# Shaping a minibinder against FlbD

A phenylalanine sits between two prolines in the tail of FlbD, a bacterial flagellar protein. That tail, a neighbouring helix and a small acidic patch form the site for a 94-residue, three-helix minibinder. Nothing here rests on binding measurements; every structure and outcome is computed.

Target sequence: MIKLTKTDGRELLLNPDLIEIVEEAPDTHITLNNGHRYLVLESAMEIREKIIFFRAEIQQKISGVIPFSEPG

Starting binder: SLAEKQRAMRMNDRLYRMLYELIDLAAKPRPDWDRVIRLTKQIIRLLERLIRAAKKAGMSQDMIDYLEQLHQFMIKVLEGARKWKAAADAAANQ

Backbone model:
């Protein structure tokens, strides 16, 4: 899950893989795969950074509990 | 279509539940490596189905690329889990 801030100040927690489109025109709009749209305070770049971090964090957690070796 | 996207989204939700379950199983003091291996294999199969579903649904190339990278990562995780099982089996036979 990533945390975004709606324009009314309320928190939005969502699975970033549900995000289909991120647009700035000029406010940041996100469109989910189910067609729902939200206005958020974060820039498109900030959202992209949050997605990258989220994806890396999951893989790091798995590697921490199931260490594996590179082939030889 | 919307129906294809919704199916892929349900598979993606299941994927994340299974990934967190895998972390919990493997974080135990003495993991049941057979269950870890079984769940890892299930995750790999779900990823293969999800990648096909995401392509059919016309989901973004960025998402498809991520899922394919995650699939390759999980194959390495499976190899690691098999090594840990082998070590645990050897210790139990001492």
């Amino acid at each position: 899950m990533i945390k975004l801030t709606k324009t009314d100040g309320r928190e939005l927690l969502l699975n970033p893989d549900l995000i289909e489109i991120v647009e700035e025109a000029p406010d940041t709009h996100i469109t989910l795969n189910n067609g729902h749209r939200y206005l958020v305070l974060e820039s498109a770049m900030e959202i992209r950074e949050k997605i990258i971090f989220f994806r890396a964090e999951i893989q790091q957690k798995i590697s921490g509990v199931i260490p594996f070796s590179e082939p030889g | 279509s919307l129906a294809e996207k919704q199916r892929a989204m349900r598979m993606n939700d299941r994927l994340y539940r299974m990934l967190y379950e895998l972390i919990d199983l493997a974080a135990k003091p003495r993991p049941d490596w057979d269950r870890v291996i079984r769940l890892t294999k299930q995750i790999i199969r779900l990823l293969e189905r999800l990648i096909r579903a995401a392509k059919k649904a016309g989901m973004s190339q960025d998402m498809i690329d991520y899922l394919e990278q995650l699939h390759q990562f999980m194959i390495k995780v499976l190899e690691g889990a098999r090594k840990w099982k082998a070590a645990a089996d050897a210790a139990a036979n001492q």

Every replacement is in the binder, and each mutant is made from, and compared with, the current lead.

## The tail and the acidic patch

V36, on binder helix 2, grazes the target's I66. Would V36L make the binder better? Probably not; it looks worse. Leucine gets no closer, while binder W33 loses target I66 and binder L70 loses target Q59. The larger side chain may disturb the surrounding packing.

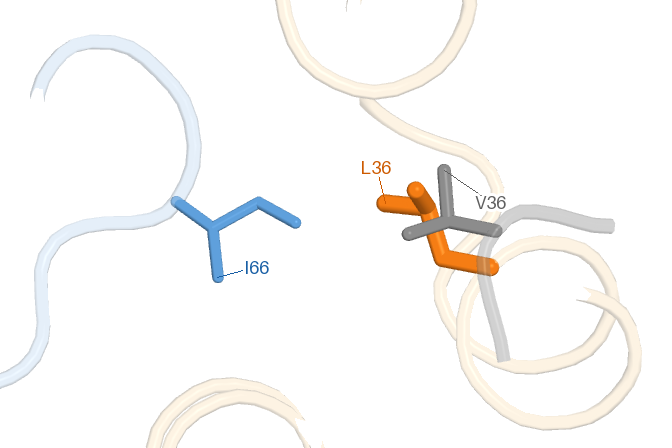
V36L beside target I66, with the old side chain gray, the new one orange and target residues blue. These views use one predicted model apiece and draw its polar contacts as dashes; the text goes by what most predictions agree on, which may be fewer bonds.

G80, on helix 3, only skims target I66, P67 and F68. Is G80Y a gain, a loss or a wash? A predicted gain, and it becomes the current lead. The ring lies against target F68 and S69, and binder K83 and W84 now reach target P71, with K83 also meeting E70. Filling the space beside glycine probably gives the tail a surface to settle on.

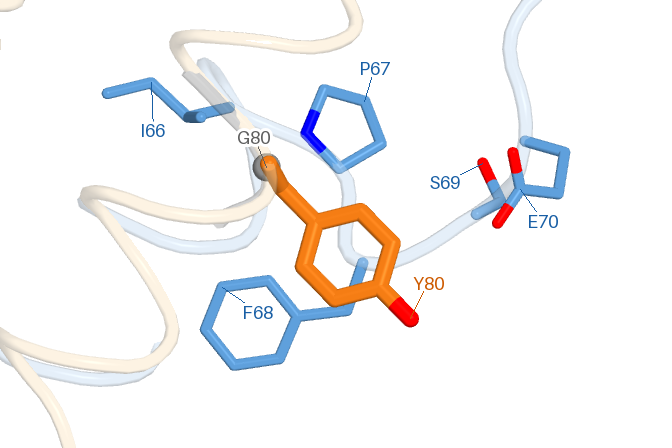
G80Y with target I66, P67, F68, S69 and E70.

R52, on helix 2, has no lasting contact with the target. Would the binder bind better or worse after R52I? Neither; binding is expected to be similar. Isoleucine also stays clear of FlbD, which likely explains the indifference.

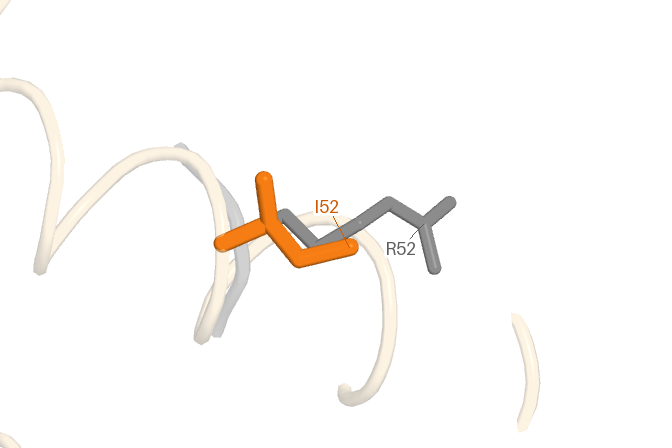
R52I, with no target residue near enough to draw.

N12, on helix 1, hydrogen-bonds to target N15 and D17. Where does N12D land relative to the current lead? Above it in the predictions, so it is kept. Aspartate retains the N15 bond but puts a negative charge beside D17, normally a drawback. Binder M9 and Y16 gain packing on D17, which may compensate.

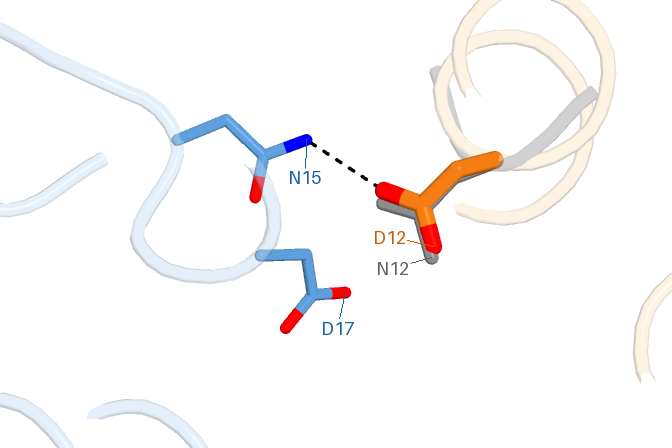
N12D with target N15 and D17.

## Helix 1 and its neighbours

Y20 lightly brushes F54 and I58 on the target's helix. Is the binder worse after Y20L? Yes, it is predicted to bind worse. Leucine skims only I58, and although binder L19 gains contact there, binder Y16 loses its hydrogen bond to target D17. The cost may be this indirect one.

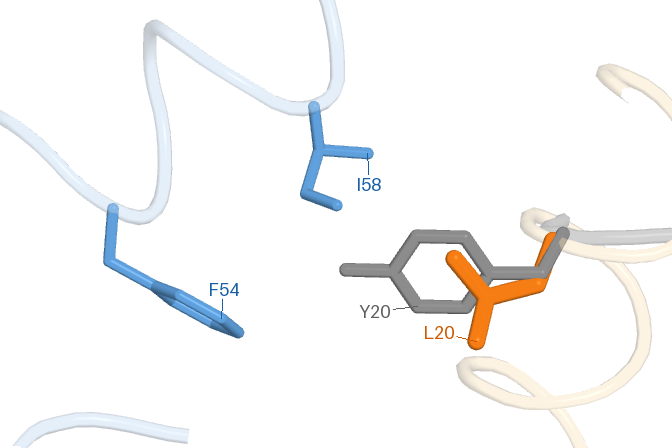
Y20L with target F54 and I58.

Y16 hydrogen-bonds to target D17 and rests on F54 and I58, while L70, on helix 3, touches target Q59. Does Y16S+L70R make the binder less sticky? Yes, far less by prediction. The mutant has no reliable docked arrangement, so its contacts cannot be read. Losing the bridging ring or crowding in an arginine could each be responsible.

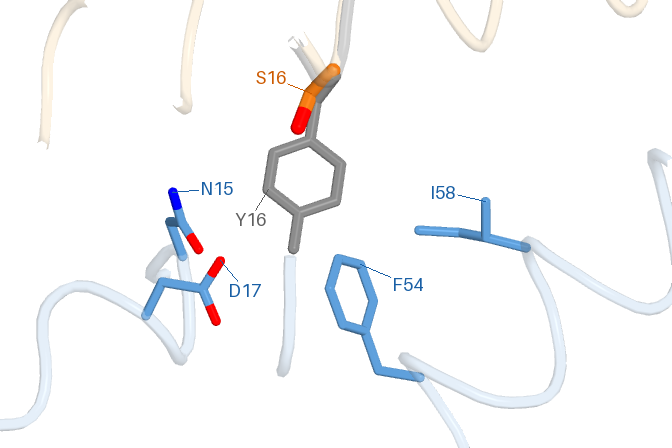
Y16S, laid onto the earlier design's pose, with target N15, D17, F54 and I58.

M9 lies against target D17 and L18, and M63, on helix 3, also meets D17. Would M9F+M63R improve the binder? Probably not; it looks far worse. Arginine forms a salt bridge with D17, but phenylalanine keeps only L18, and binder D12 loses its bond to target N15. The pair may distort this patch, though neither can be blamed alone.

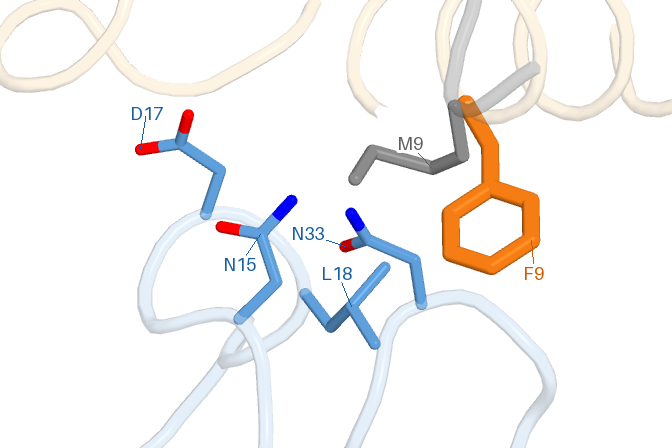
M9F with target N15, D17, L18 and N33.

## Along helix 3

F73 touches target Q59, I62 and F68, and K83 meets target E70 and P71, pairing its charge with E70. Does F73L+K83F come out as a gain, a loss or a wash? A computed loss. Leucine no longer reaches F68, and the new phenylalanine finds no stable partner. Despite new contacts elsewhere, either replacement could loosen the hold on the tail.

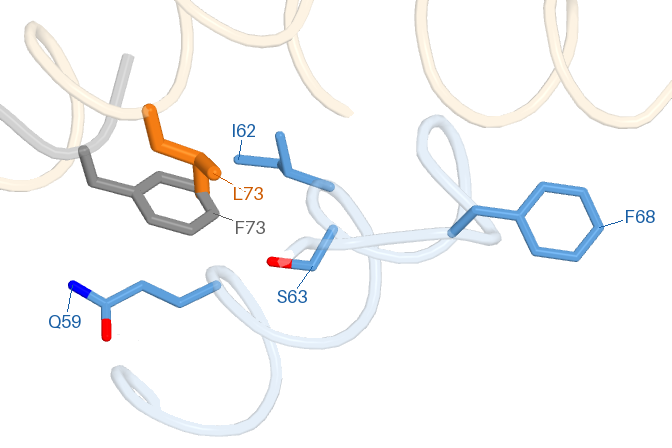
F73L with target Q59, I62, S63 and F68.

K76 leans on target F68. Is binding better or worse after K76R? Neither; it should be similar. Arginine rests on the same ring, and either long side chain seems to serve.

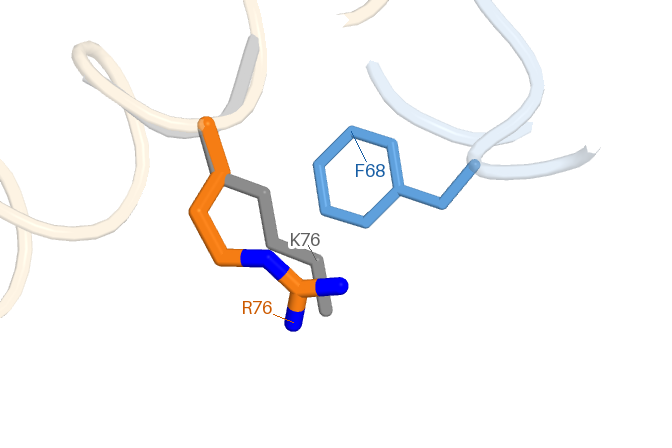
K76R with target F68.

D62 forms a salt bridge with target R55. Where does D62F stand against the current lead? On par, as modelled. Phenylalanine lies along target R48, I51 and R55, so packing perhaps makes up for the lost charge pair. The lead keeps D62.

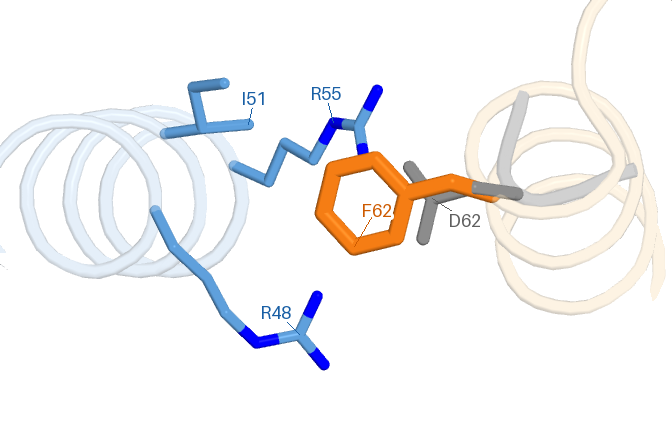
D62F with target R48, I51 and R55.

M63 touches target D17, and Y80 covers target F68 and S69. Is M63F+Y80F a worse binder than the current lead? No, it is predicted to bind better, and both replacements carry forward. Each ring keeps its predecessor's partners, and binder L19 gains target I58. The tyrosine hydroxyl appears dispensable and the fit may be snugger, but the credit cannot be divided.

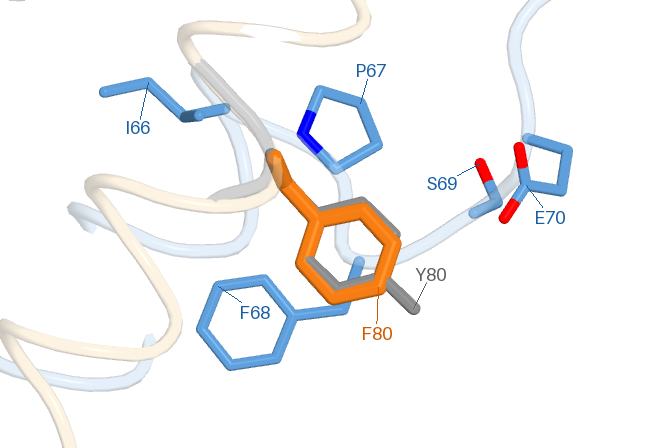
Y80F with target I66, P67, F68, S69 and E70.

L70 rests against target Q59. Does the binder become less sticky with L70A? No, it should be about equally sticky. Alanine hardly reaches Q59, suggesting that this contact contributes little.

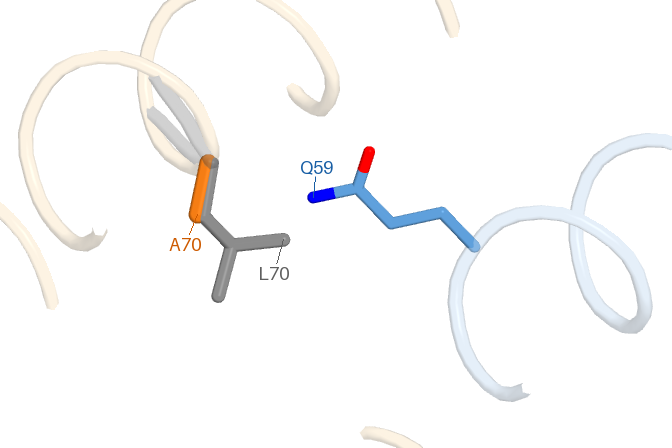
L70A with target Q59.

## Around R55 and the rim

A27, on helix 1, grazes target V65, and D62 now pairs with both target R48 and R55. Would A27P+D62N help? Probably not; it looks worse. Asparagine keeps just a hydrogen bond to R55, proline makes no lasting contact, and binder A26 loses target I66. Proline may strain the helix, or the lost charge may matter when no ring takes its place.

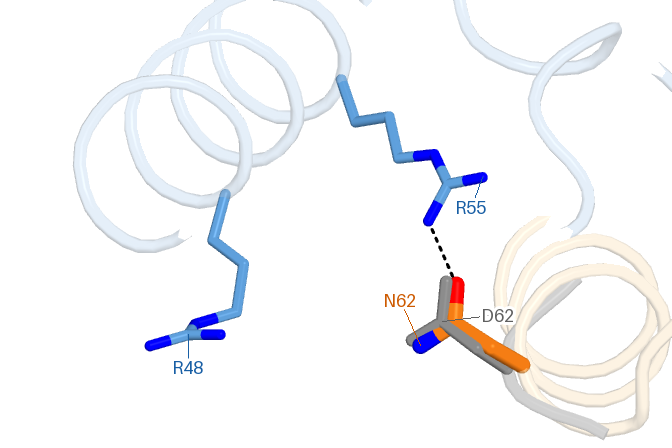
D62N with target R48 and R55.

K5, early in helix 1, forms a salt bridge with target E20 and touches N33; A81, on helix 3, skims target I66. Is K5R+A81R a gain, a loss or a wash? A large predicted loss. The first arginine trades E20 for a hydrogen bond to the N33 backbone, and the second still only skims I66. Binder L19, K76 and V77 each lose a hydrophobic contact, suggesting a wider shift that either replacement might cause.

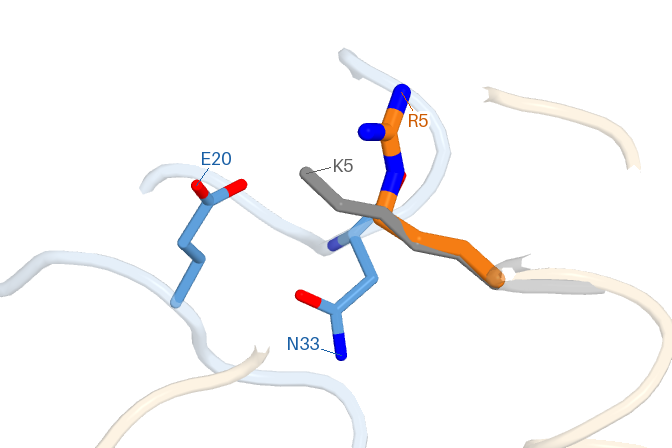
K5R with target E20 and N33.

V36 sits at the edge of target I66, and Y66, on helix 3, lies against target R55. Would the binder bind better or worse after V36K+Y66D? Far worse, by prediction. Lysine hydrogen-bonds to the backbone of target V65, and aspartate pairs with R55, but binder D62 loses its own bridge to R55. The new polar links apparently cannot offset the missing ring, a charge beside hydrophobic residues, or both.

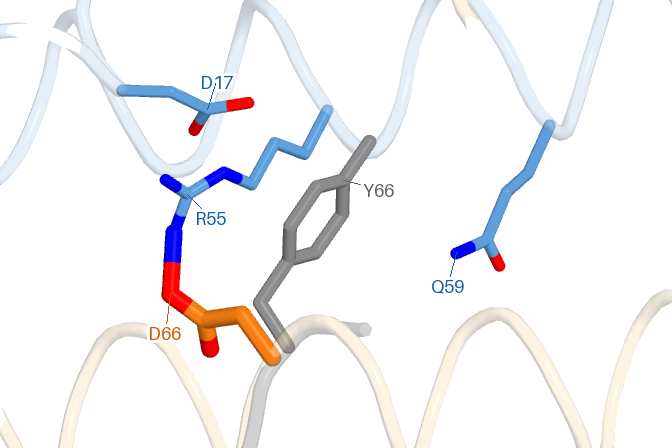
Y66D with target D17, R55 and Q59.

Y66 still rests on target R55 in the current lead. Where does Y66I land? Far below the lead in the predictions. Isoleucine touches R55 too, but the bridge from binder D62 disappears, as does binder M9's contact with target D17. Since D62F tolerates losing that bridge, the likelier cause is the ring itself: a flat aromatic face suits arginine better than a branched side chain does.

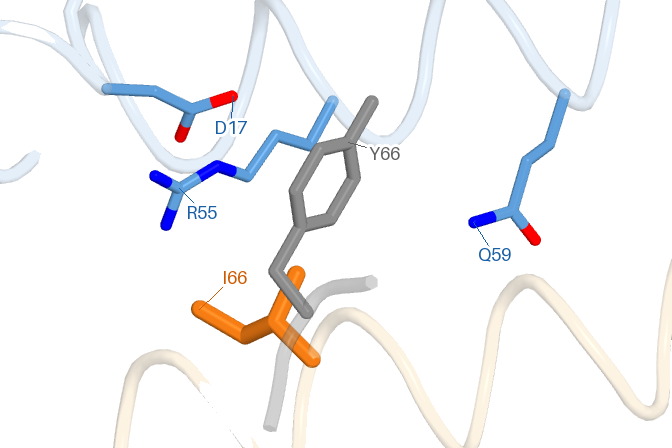
Y66I with target D17, R55 and Q59.

## The acidic patch and the helical face

D12 hydrogen-bonds to target N15 and sits against the like-charged D17. Is the binder worse after the reversion D12N? Yes, it is predicted to bind far worse. Asparagine hydrogen-bonds to both target residues, though it no longer packs against D17. The contacts do not explain so large a drop, but both comparisons at this position favor aspartate.

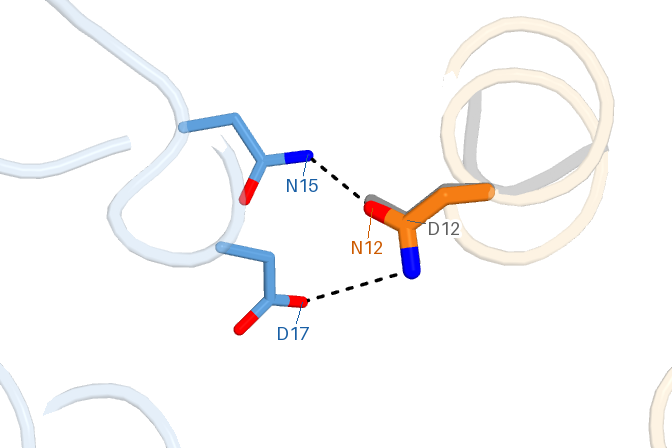
D12N with target N15 and D17.

Y20 now touches target I58, and V77, on helix 3, meets target I62, I66 and F68. Does Y20N+V77A leave the binder less sticky? No, it is expected to be about as sticky. Asparagine leaves the interface and alanine keeps only F68, while binder V36 gains target I66 and binder Y16 loses target I58. Repacking may absorb the change, so the earlier Y20L result does not mean a ring is required there.

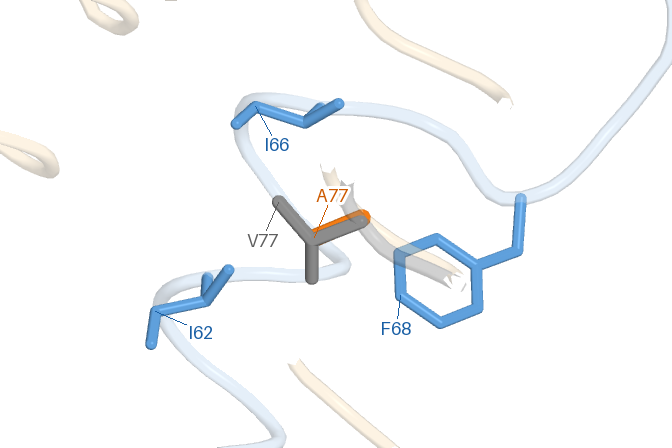
V77A with target I62, I66 and F68.

## What FlbD wants from a binder

The best design carries N12D+M63F+G80F. It is predicted to bind far better than the start, with a confidently modelled interface.

Final binder: SLAEKQRAMRMDDRLYRMLYELIDLAAKPRPDWDRVIRLTKQIIRLLERLIRAAKKAGMSQDFIDYLEQLHQFMIKVLEFARKWKAAADAAANQ

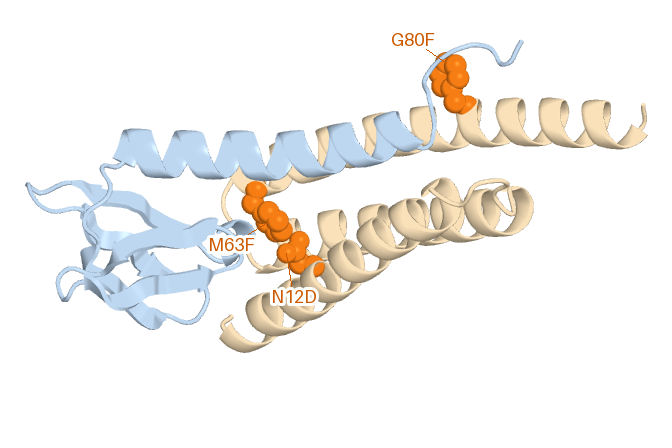
The final complex, with the target pale blue, the binder pale orange and side chains that differ from the start as orange spheres.

At the target's tail, the predictions favor an aromatic ring at binder position 80 against F68 and S69. Binder F73, K83 and W84 complete that surface, although F73 and K83 are tested only together and W84 not at all. On the target's helix, they favor keeping the binder's Y66 against R55.

At the target's N15 and D17, they favor aspartate over asparagine at binder position 12, despite the like charge. Binder M9, Y16 and F63 surround it, and are supported only by paired replacements. Binder positions 52, 62, 70 and 76 each tolerate a change, as do 20 and 77 together.

The predictions argue against leucine at binder position 20 or 36, and against isoleucine at 66. They also discourage trading packing residues for charged ones merely to add a salt bridge: the mutants that form new bridges to target D17 or R55 this way are both predicted to bind far worse.